User: The target is a bacterial dihydrofolate reductase: MKIVIIVAVAQNGVIGRTNGEMPWHVKEDFQHFKQTTLGHPIIMGRKTFESLGKPLKGRKNIIVTRNENYKVEYDDVKIFLSLDEAIEYCRSKGEGKIFITGGGEIYRQAISLANEMIISYMKFDADGEVKFPEFSESDWKVISKEAREQFEIVTYERKN
The starting design is an 85-residue minibinder: SEEIERLRRRYIIDARNMIRRLERLLANPEEYGVSDDQRELYEAAAETLRRILRILESGEDYSDEEYEKLFDAIDDINEYFFRPR

Structure prediction before any mutation:
């Protein structure tokens, strides 16, 4: 099973705010996110899920939270107490590829587990308290770069 | 149908939540990086959702297919304006 981080990062490393909200809107990046993740499970923290209007259609929405009593009014959303449990659930269902979609704490845990990272590097700084974790370029190789008007998509593959 | 009636109730909740989110973004455009051009899109989306919400809340006698088109519009707006962090 391939574990893929997908994230949009400002030039100053910001990915969002502590309340789970993104401090920008880039239409082409949102379209890229949809096209890339459609048909696959997406795993996110509670605050990130709550920043959506509703679960994203065409994907298995999976929430990770330490709150044992957390519930949502959506029958098709799965909730786990840890990232490892969410990943193992997807593996047990025979999923070929899964996406880690934030926030900062979830990315921090996922970086040691992921096989790939698809990073949208925004061409601007943003105000926000949450940054994408530092990672060693010696552990990752760039396998593609795709330029866009407001950002560049860089795909990383983990070196053995 | 019973399935459409269940979905109608669920999408009413969805539309209300999405409108609240868009209004928050529109009230604080600099905080959320919303440009003047994007503001117009957000306002149009919120107005579209309010229109759909009024239809869903009215309980008007629409066909299942007509309701499904309204549900699809809500889903499309959600995807266009919201992305996980």
């Amino acid at each position: 099973m391939k574990i893929v981080i997908i994230v949009a990062v400002a030039q100053n490393g910001v990915i969002g705010r502590t309340n789970g909200e993104m401090p920008w809107h880039v239409k082409e990046d949102f379209q890229h996110f949809k096209q890339t993740t459609l048909g696959h499970p997406i795993i996110m923290g509670r605050k990130t899920f709550e920043s959506l209007g509703k679960p994203l259609k065409g994907r298995k929405n999976i929430i990770v939270t330490r709150n044992e009593n957390y519930k949502v009014e959506y029958d098709d959303v799965k909730i786990f107490l840890s990232l490892d449990e969410a990943i193992e659930y997807c593996r047990s269902k025979g999923e070929g590829k899964i996406f880690i979609t934030g926030g900062g704490e979830i990315y921090r845990q996922a970086i040691s587990l992921a096989n790939e990272m698809i990073i949208s590097y925004m061409k601007f700084d943003a105000d926000g308290e949450v940054k994408f974790p530092e990672f060693s370029e010696s552990d990752w190789k760039v396998i593609s770069k795709e330029a866009r008007e407001q950002f560049e998509i860089v795909t990383y593959e983990r070196k053995n | 149908s019973e399935e459409i009636e269940r979905l109608r109730r669920r999408y009413i909740i969805d539309a209300r939540n999405m409108i609240r989110r868009l209004e928050r973004l529109l009230a604080n455009p600099e905080e959320y990086g919303v440009s003047d051009d994007q503001r117009e899109l957000y306002e149009a989306a919120a107005e579209t959702l309010r229109r759909i919400l009024r239809i869903l809340e009215s309980g008007e006698d629409y066909s299942d297919e007509e309701y499904e088109k309204l549900f699809d519009a809500i889903d499309d707006i959600n995807e266009y304006f919201f992305r996980p962090r």
How does it sit on the target?

Model: All structures and outcomes here come from computation, not measurement. The binder has three helices and a tail. On the first helix, Asp14 and Arg21 pair with target Lys54 and Glu21. The second meets target His25, while the third sets Asp75 and Glu79 against a basic stretch of the target. The tail, Arg83 to Arg85, reaches in among target Ile15, Met22, Asp29 and Phe33.

User: Does E79S make this a weaker binder?

Model: Yes, it is predicted to be weaker, so the starting design stays. Binder Glu79 rests against target Lys34 and forms a salt bridge with target Arg59. The serine design cannot be placed reliably, but serine probably gives up those contacts and is too small to replace them.

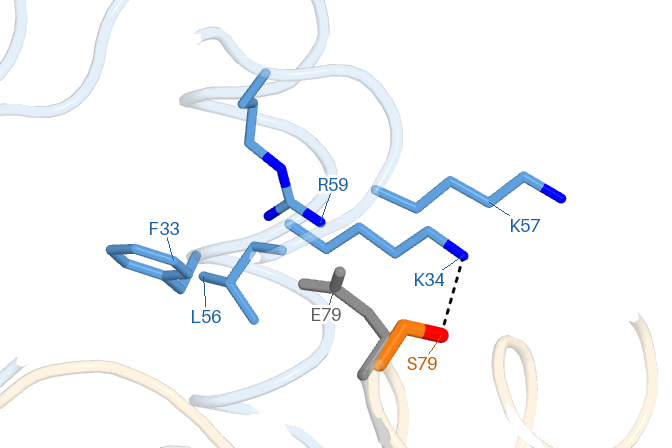
E79S near target Lys34 and Arg59, with the old side chain in gray, the new one in orange and target residues in blue. These views use one predicted model apiece and draw its polar contacts as dashes; the text counts only contacts that most of the models share.

User: How should E79W be ranked against the starting design?

Model: Far below it in predicted binding, so it is dropped. Again no dependable pose emerges. Tryptophan cannot pair with target Arg59 as glutamate does, and its rigid double ring may be too bulky beside target Lys34.

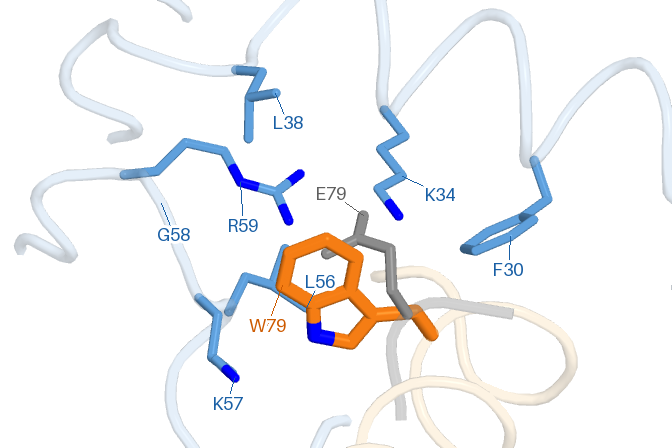
E79W among target Phe30, Lys34, Leu56 and Arg59.

User: How does I13W stack up?

Model: Roughly level in the predictions, and it is not kept. Binder Ile13, on the first helix, has no lasting contact with the target, and tryptophan only grazes target Glu73 and Tyr74. The position seems too peripheral for extra bulk to matter.

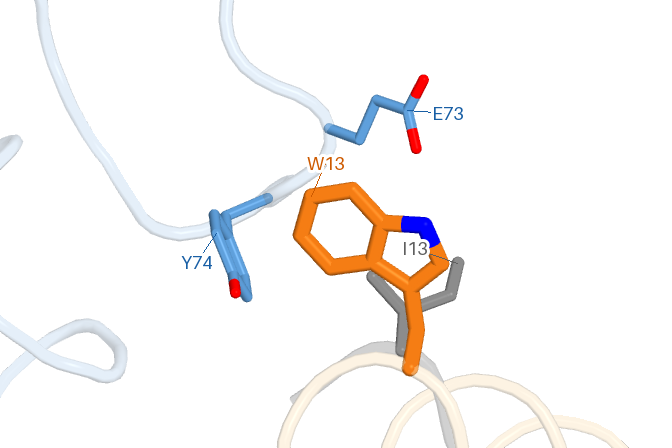
I13W beside target Glu73 and Tyr74.

User: Would D14V tighten or loosen the grip?

Model: Neither, as modelled, so Asp14 stays. Valine still leans on target Lys54 but loses the salt bridge to it and a hydrogen bond to target Tyr74. Binder Tyr11 settles against that same lysine, which may offset the loss.

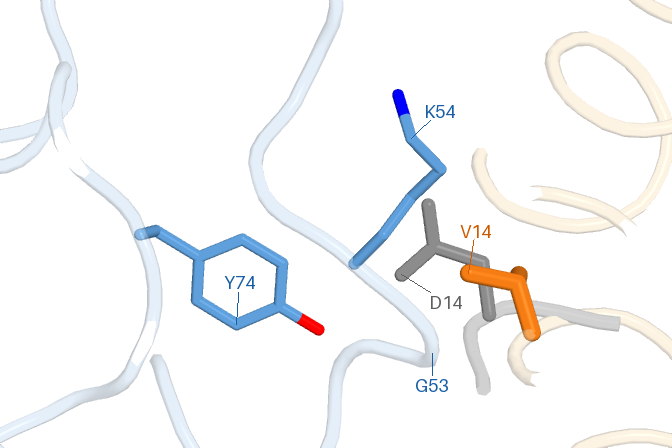
D14V with target Gly53, Lys54 and Tyr74.

User: State how E79R alters the interaction.

Model: The predicted interaction is greatly diminished, and the mutation is discarded. There is no trustworthy pose to inspect, but reversing the charge plausibly turns glutamate's attraction to target Arg59 into repulsion, with target Lys34 also close.

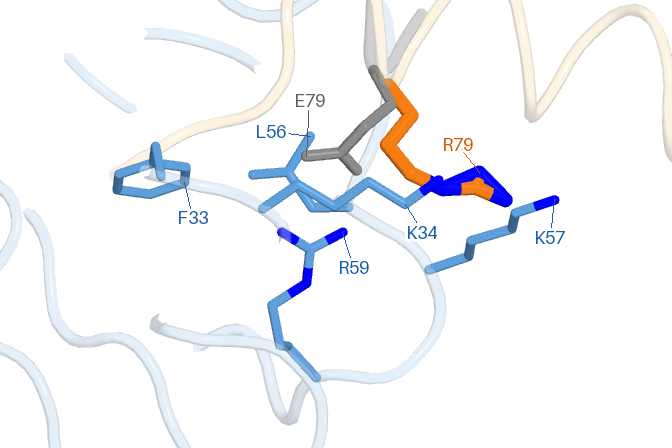
E79R laid onto the earlier design's pose, near target Lys34, Lys57 and Arg59.

User: Is the binder any weaker with Y11W?

Model: Not weaker, just equivalent in the predictions, so the start remains the best design so far. On the first helix, binder Tyr11 only brushes target Lys54, whereas tryptophan lies against it. The backbone of binder Tyr80 also gains a hydrogen bond to target His25, yet these additions bring no clear benefit.

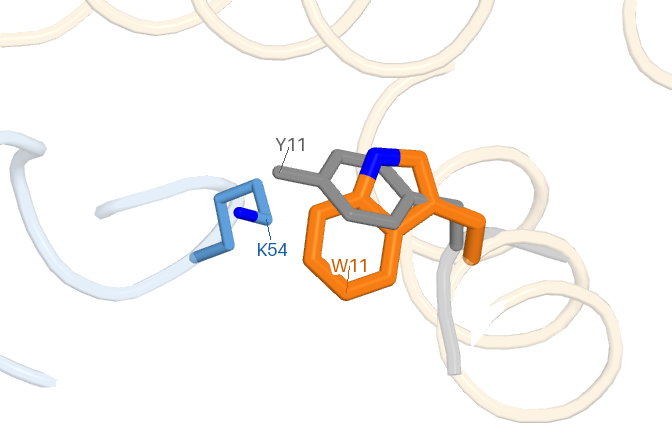
Y11W next to target Lys54.

User: Where does R83K rank?

Model: Level with the start in computed binding, and it is not adopted. In the binder's tail, Arg83 forms a salt bridge with target Asp29 and touches target Met22, Phe30 and Phe33. Lysine keeps the bridge and the Phe30 contact, so another long, polar side chain appears adequate.

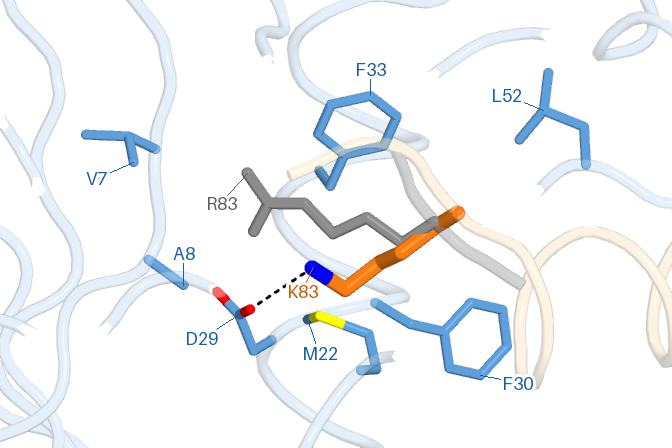
R83K among target Met22, Asp29, Phe30 and Phe33.

User: How does F81L compare on binding?

Model: It is predicted to come out ahead, and becomes the best design so far. Binder Phe81, late in the third helix, only skims target His25 and Phe30. With leucine, the backbone there hydrogen-bonds to His25, which binder Leu41 now also touches, and binder Gln38 bonds to the backbone of target Met22. The smaller side chain may let this region seat better, although binder Arg24 and Tyr32 lose contact with target Glu21.

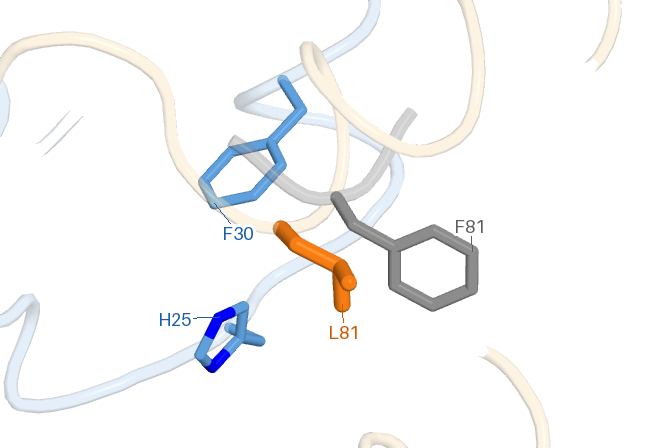
F81L beside target His25 and Phe30.

User: Would adding Q38D tighten or loosen the hold?

Model: Loosen it, by prediction, so Gln38 stays. From the binder's second helix, glutamine hydrogen-bonds to target His25 and the backbone of target Met22. Aspartate hardly reaches His25, suggesting that it is too short, and it lacks the amide that can donate a hydrogen bond.

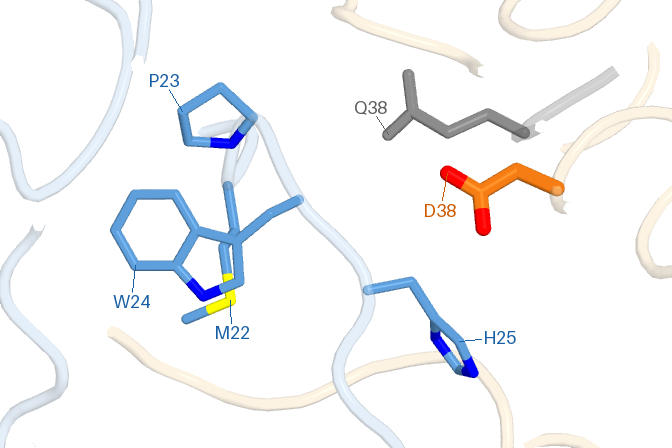
Q38D near target Met22, Trp24 and His25.

User: What does D14M do to the interaction?

Model: It diminishes the modelled interaction and is set aside. Methionine touches target Lys54 but loses aspartate's salt bridge and its bond to target Tyr74. Valine loses those too without penalty in the starting design, so the cost may lie in nearby shifts: binder Arg10 loses its bridge to target Asp76, and binder Met18 and Arg21 lose packing against target Gly53 and Ser51.

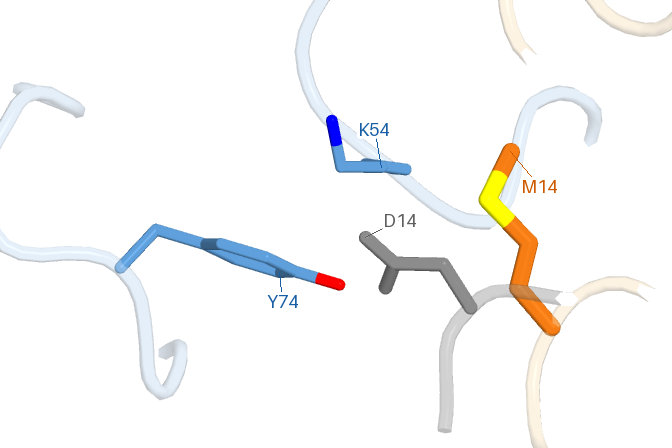
D14M with target Lys54 and Tyr74.

User: Does D75F weaken binding?

Model: Yes, predicted binding is far weaker, so Asp75 is retained. This aspartate on the binder's third helix forms salt bridges with target Lys54 and Lys57. The phenylalanine design has no reliable placement, but a bulky, uncharged ring is probably a poor partner for those positive charges.

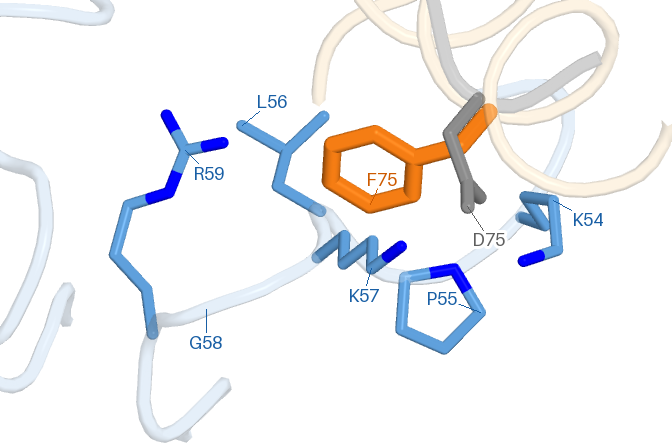
D75F laid onto the earlier design's pose, near target Lys54, Lys57 and Arg59.

User: How should R85Q be ranked against the best design so far?

Model: Above it in predicted binding, so it is carried forward with F81L. The binder's last residue, Arg85, lies against target Ile15 and Gly16 and bonds to the backbone of target Gly20. Glutamine nestles among target Val7, Ala8, Ile15, Met22 and Tyr107, hydrogen-bonding to the backbones of Ala8 and Ile15, while its own backbone bonds to that of target Thr101. A shorter, neutral amide seems to suit this pocket of nonpolar side chains and available backbone groups.

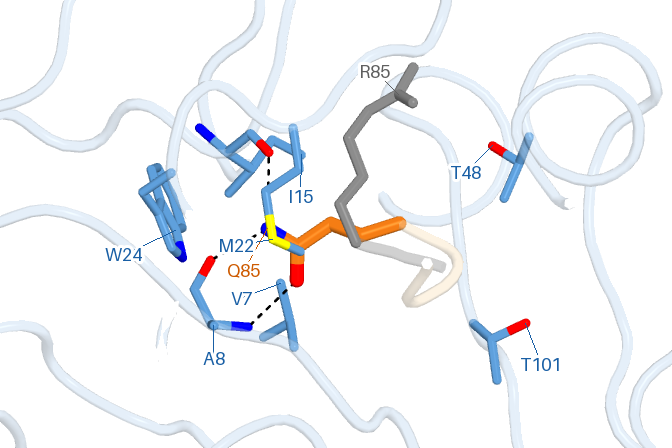
R85Q among target Val7, Ala8, Ile15, Met22 and Thr101.

User: How does R83Q stack up against that design?

Model: Roughly level, as computed, and Arg83 stays. Glutamine keeps touching target Met22 and Phe33 but gives up target Phe30 and the salt bridge to target Asp29. That bridge therefore looks dispensable, at least with a polar replacement.

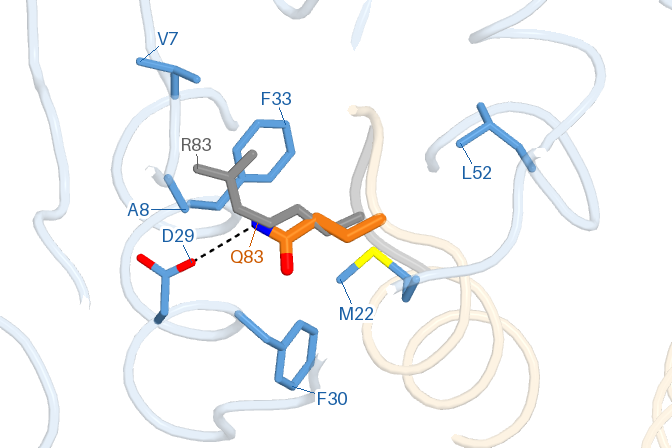
R83Q near target Met22, Asp29, Phe30 and Phe33.

User: Would R21S tighten or loosen the grip?

Model: It is expected to loosen it, and is not kept. Binder Arg21 reaches from the first helix to pair with target Glu21 and hydrogen-bond to the backbone of target Ser51. Serine makes no persistent contact, presumably lacking both the reach and the charge.

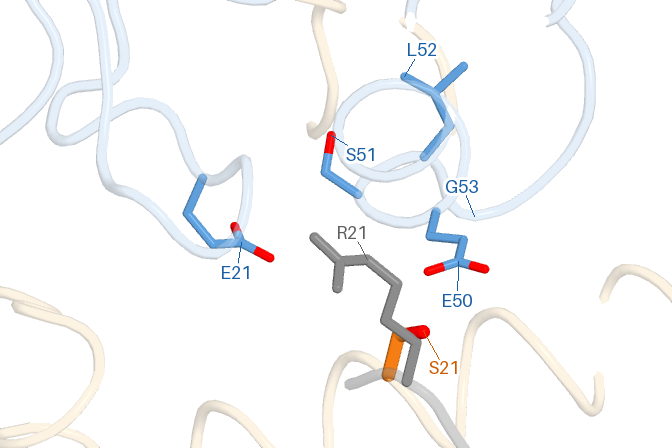
R21S with target Glu21, Ser51 and Leu52.

User: State how Y80F changes the interaction.

Model: The predicted interaction is enhanced, and Y80F joins the best design so far. On the binder's third helix, either ring rests against target His25 and Lys27, with the same backbone hydrogen bond to His25. Farther off, binder Asp14 replaces binder Asn17 in bonding to target Tyr74. The hydroxyl appears unnecessary, but the contacts do not explain the gain.

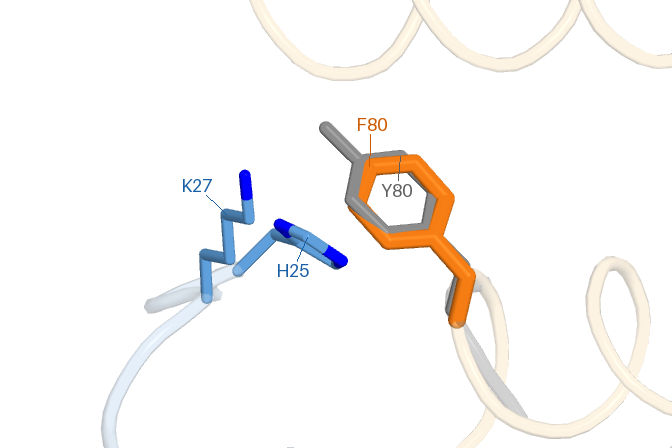
Y80F beside target His25 and Lys27.

User: Does E79I make it a weaker binder?

Model: Not weaker; it is predicted to be stronger, in fact, and is carried forward. Isoleucine gives up the salt bridge to target Arg59, keeps contact with target Lys34, and adds target Phe30, Phe33 and Leu56. A compact, branched side chain probably fills this hydrophobic patch well enough to repay the lost bridge. Serine may be too small, tryptophan too large and arginine unsuitably charged, though those mutations are made in the starting design.

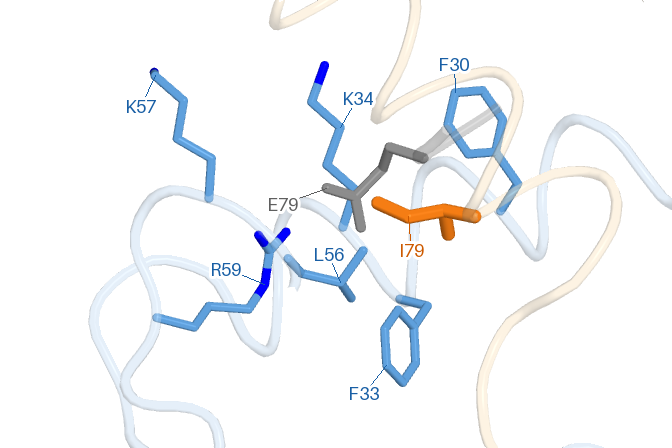
E79I among target Phe30, Phe33, Lys34, Leu56 and Arg59.

User: Where does R83L rank against the best design so far?

Model: Far below it in predicted binding, so Arg83 remains. Leucine keeps contact with target Phe33 and adds target Leu52, but loses the bridge to target Asp29. Since glutamine does without that bridge, the trouble may be a branched, nonpolar group near the acid. Binder Pro84 also gains different neighbours, and binder Tyr32 and Gln38 lose hydrogen bonds to target Arg17 and Met22, hinting at a wider shift.

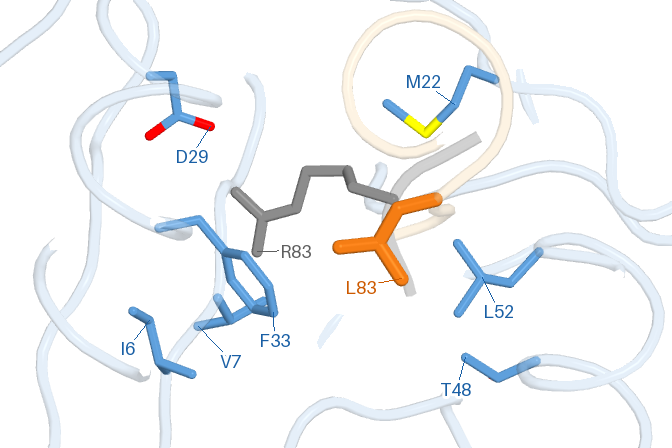
R83L near target Asp29, Phe33 and Leu52.

User: Which design is best overall?

Model: The one combining E79I, Y80F, F81L and R85Q. It is predicted to bind far better than the start, with a confidently modelled interface.

Its sequence is: SEEIERLRRRYIIDARNMIRRLERLLANPEEYGVSDDQRELYEAAAETLRRILRILESGEDYSDEEYEKLFDAIDDINIFLFRPQ

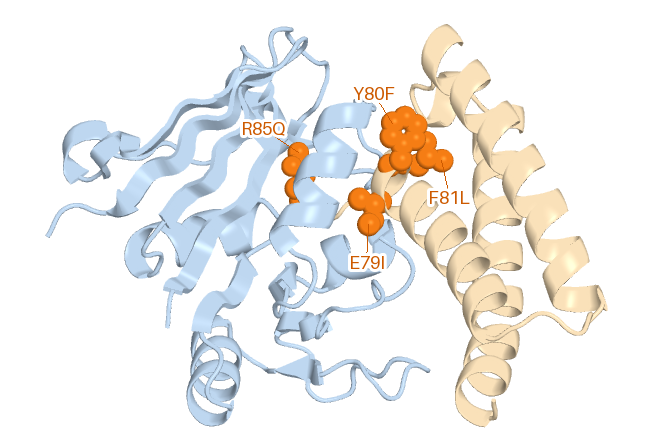
The whole final complex, with the target in pale blue, the binder in pale orange and the side chains that differ from the start as orange spheres.

User: What does this target want from a binder?

Model: The predictions favor a well-fitted hydrophobic end to the binder's third helix: Ile79 against target Phe30, Phe33 and Leu56, with Phe80 and Leu81 beside target His25. In the tail they favor a neutral amide at position 85, bonding to the backbones of target Ala8 and Ile15, and a long, polar side chain at 83, where arginine, lysine and glutamine all serve.

Around that core, they favor keeping an acid at binder position 75 for target Lys54 and Lys57, arginine at 21 for target Glu21, and glutamine at 38 for target Met22 and His25. Extra bulk at binder positions 11 and 13 brings no clear gain, and 14 tolerates valine but not methionine. The predictions argue against serine at 21, aspartate at 38 and serine at 79, and most strongly against phenylalanine at 75, tryptophan or arginine at 79, and leucine at 83.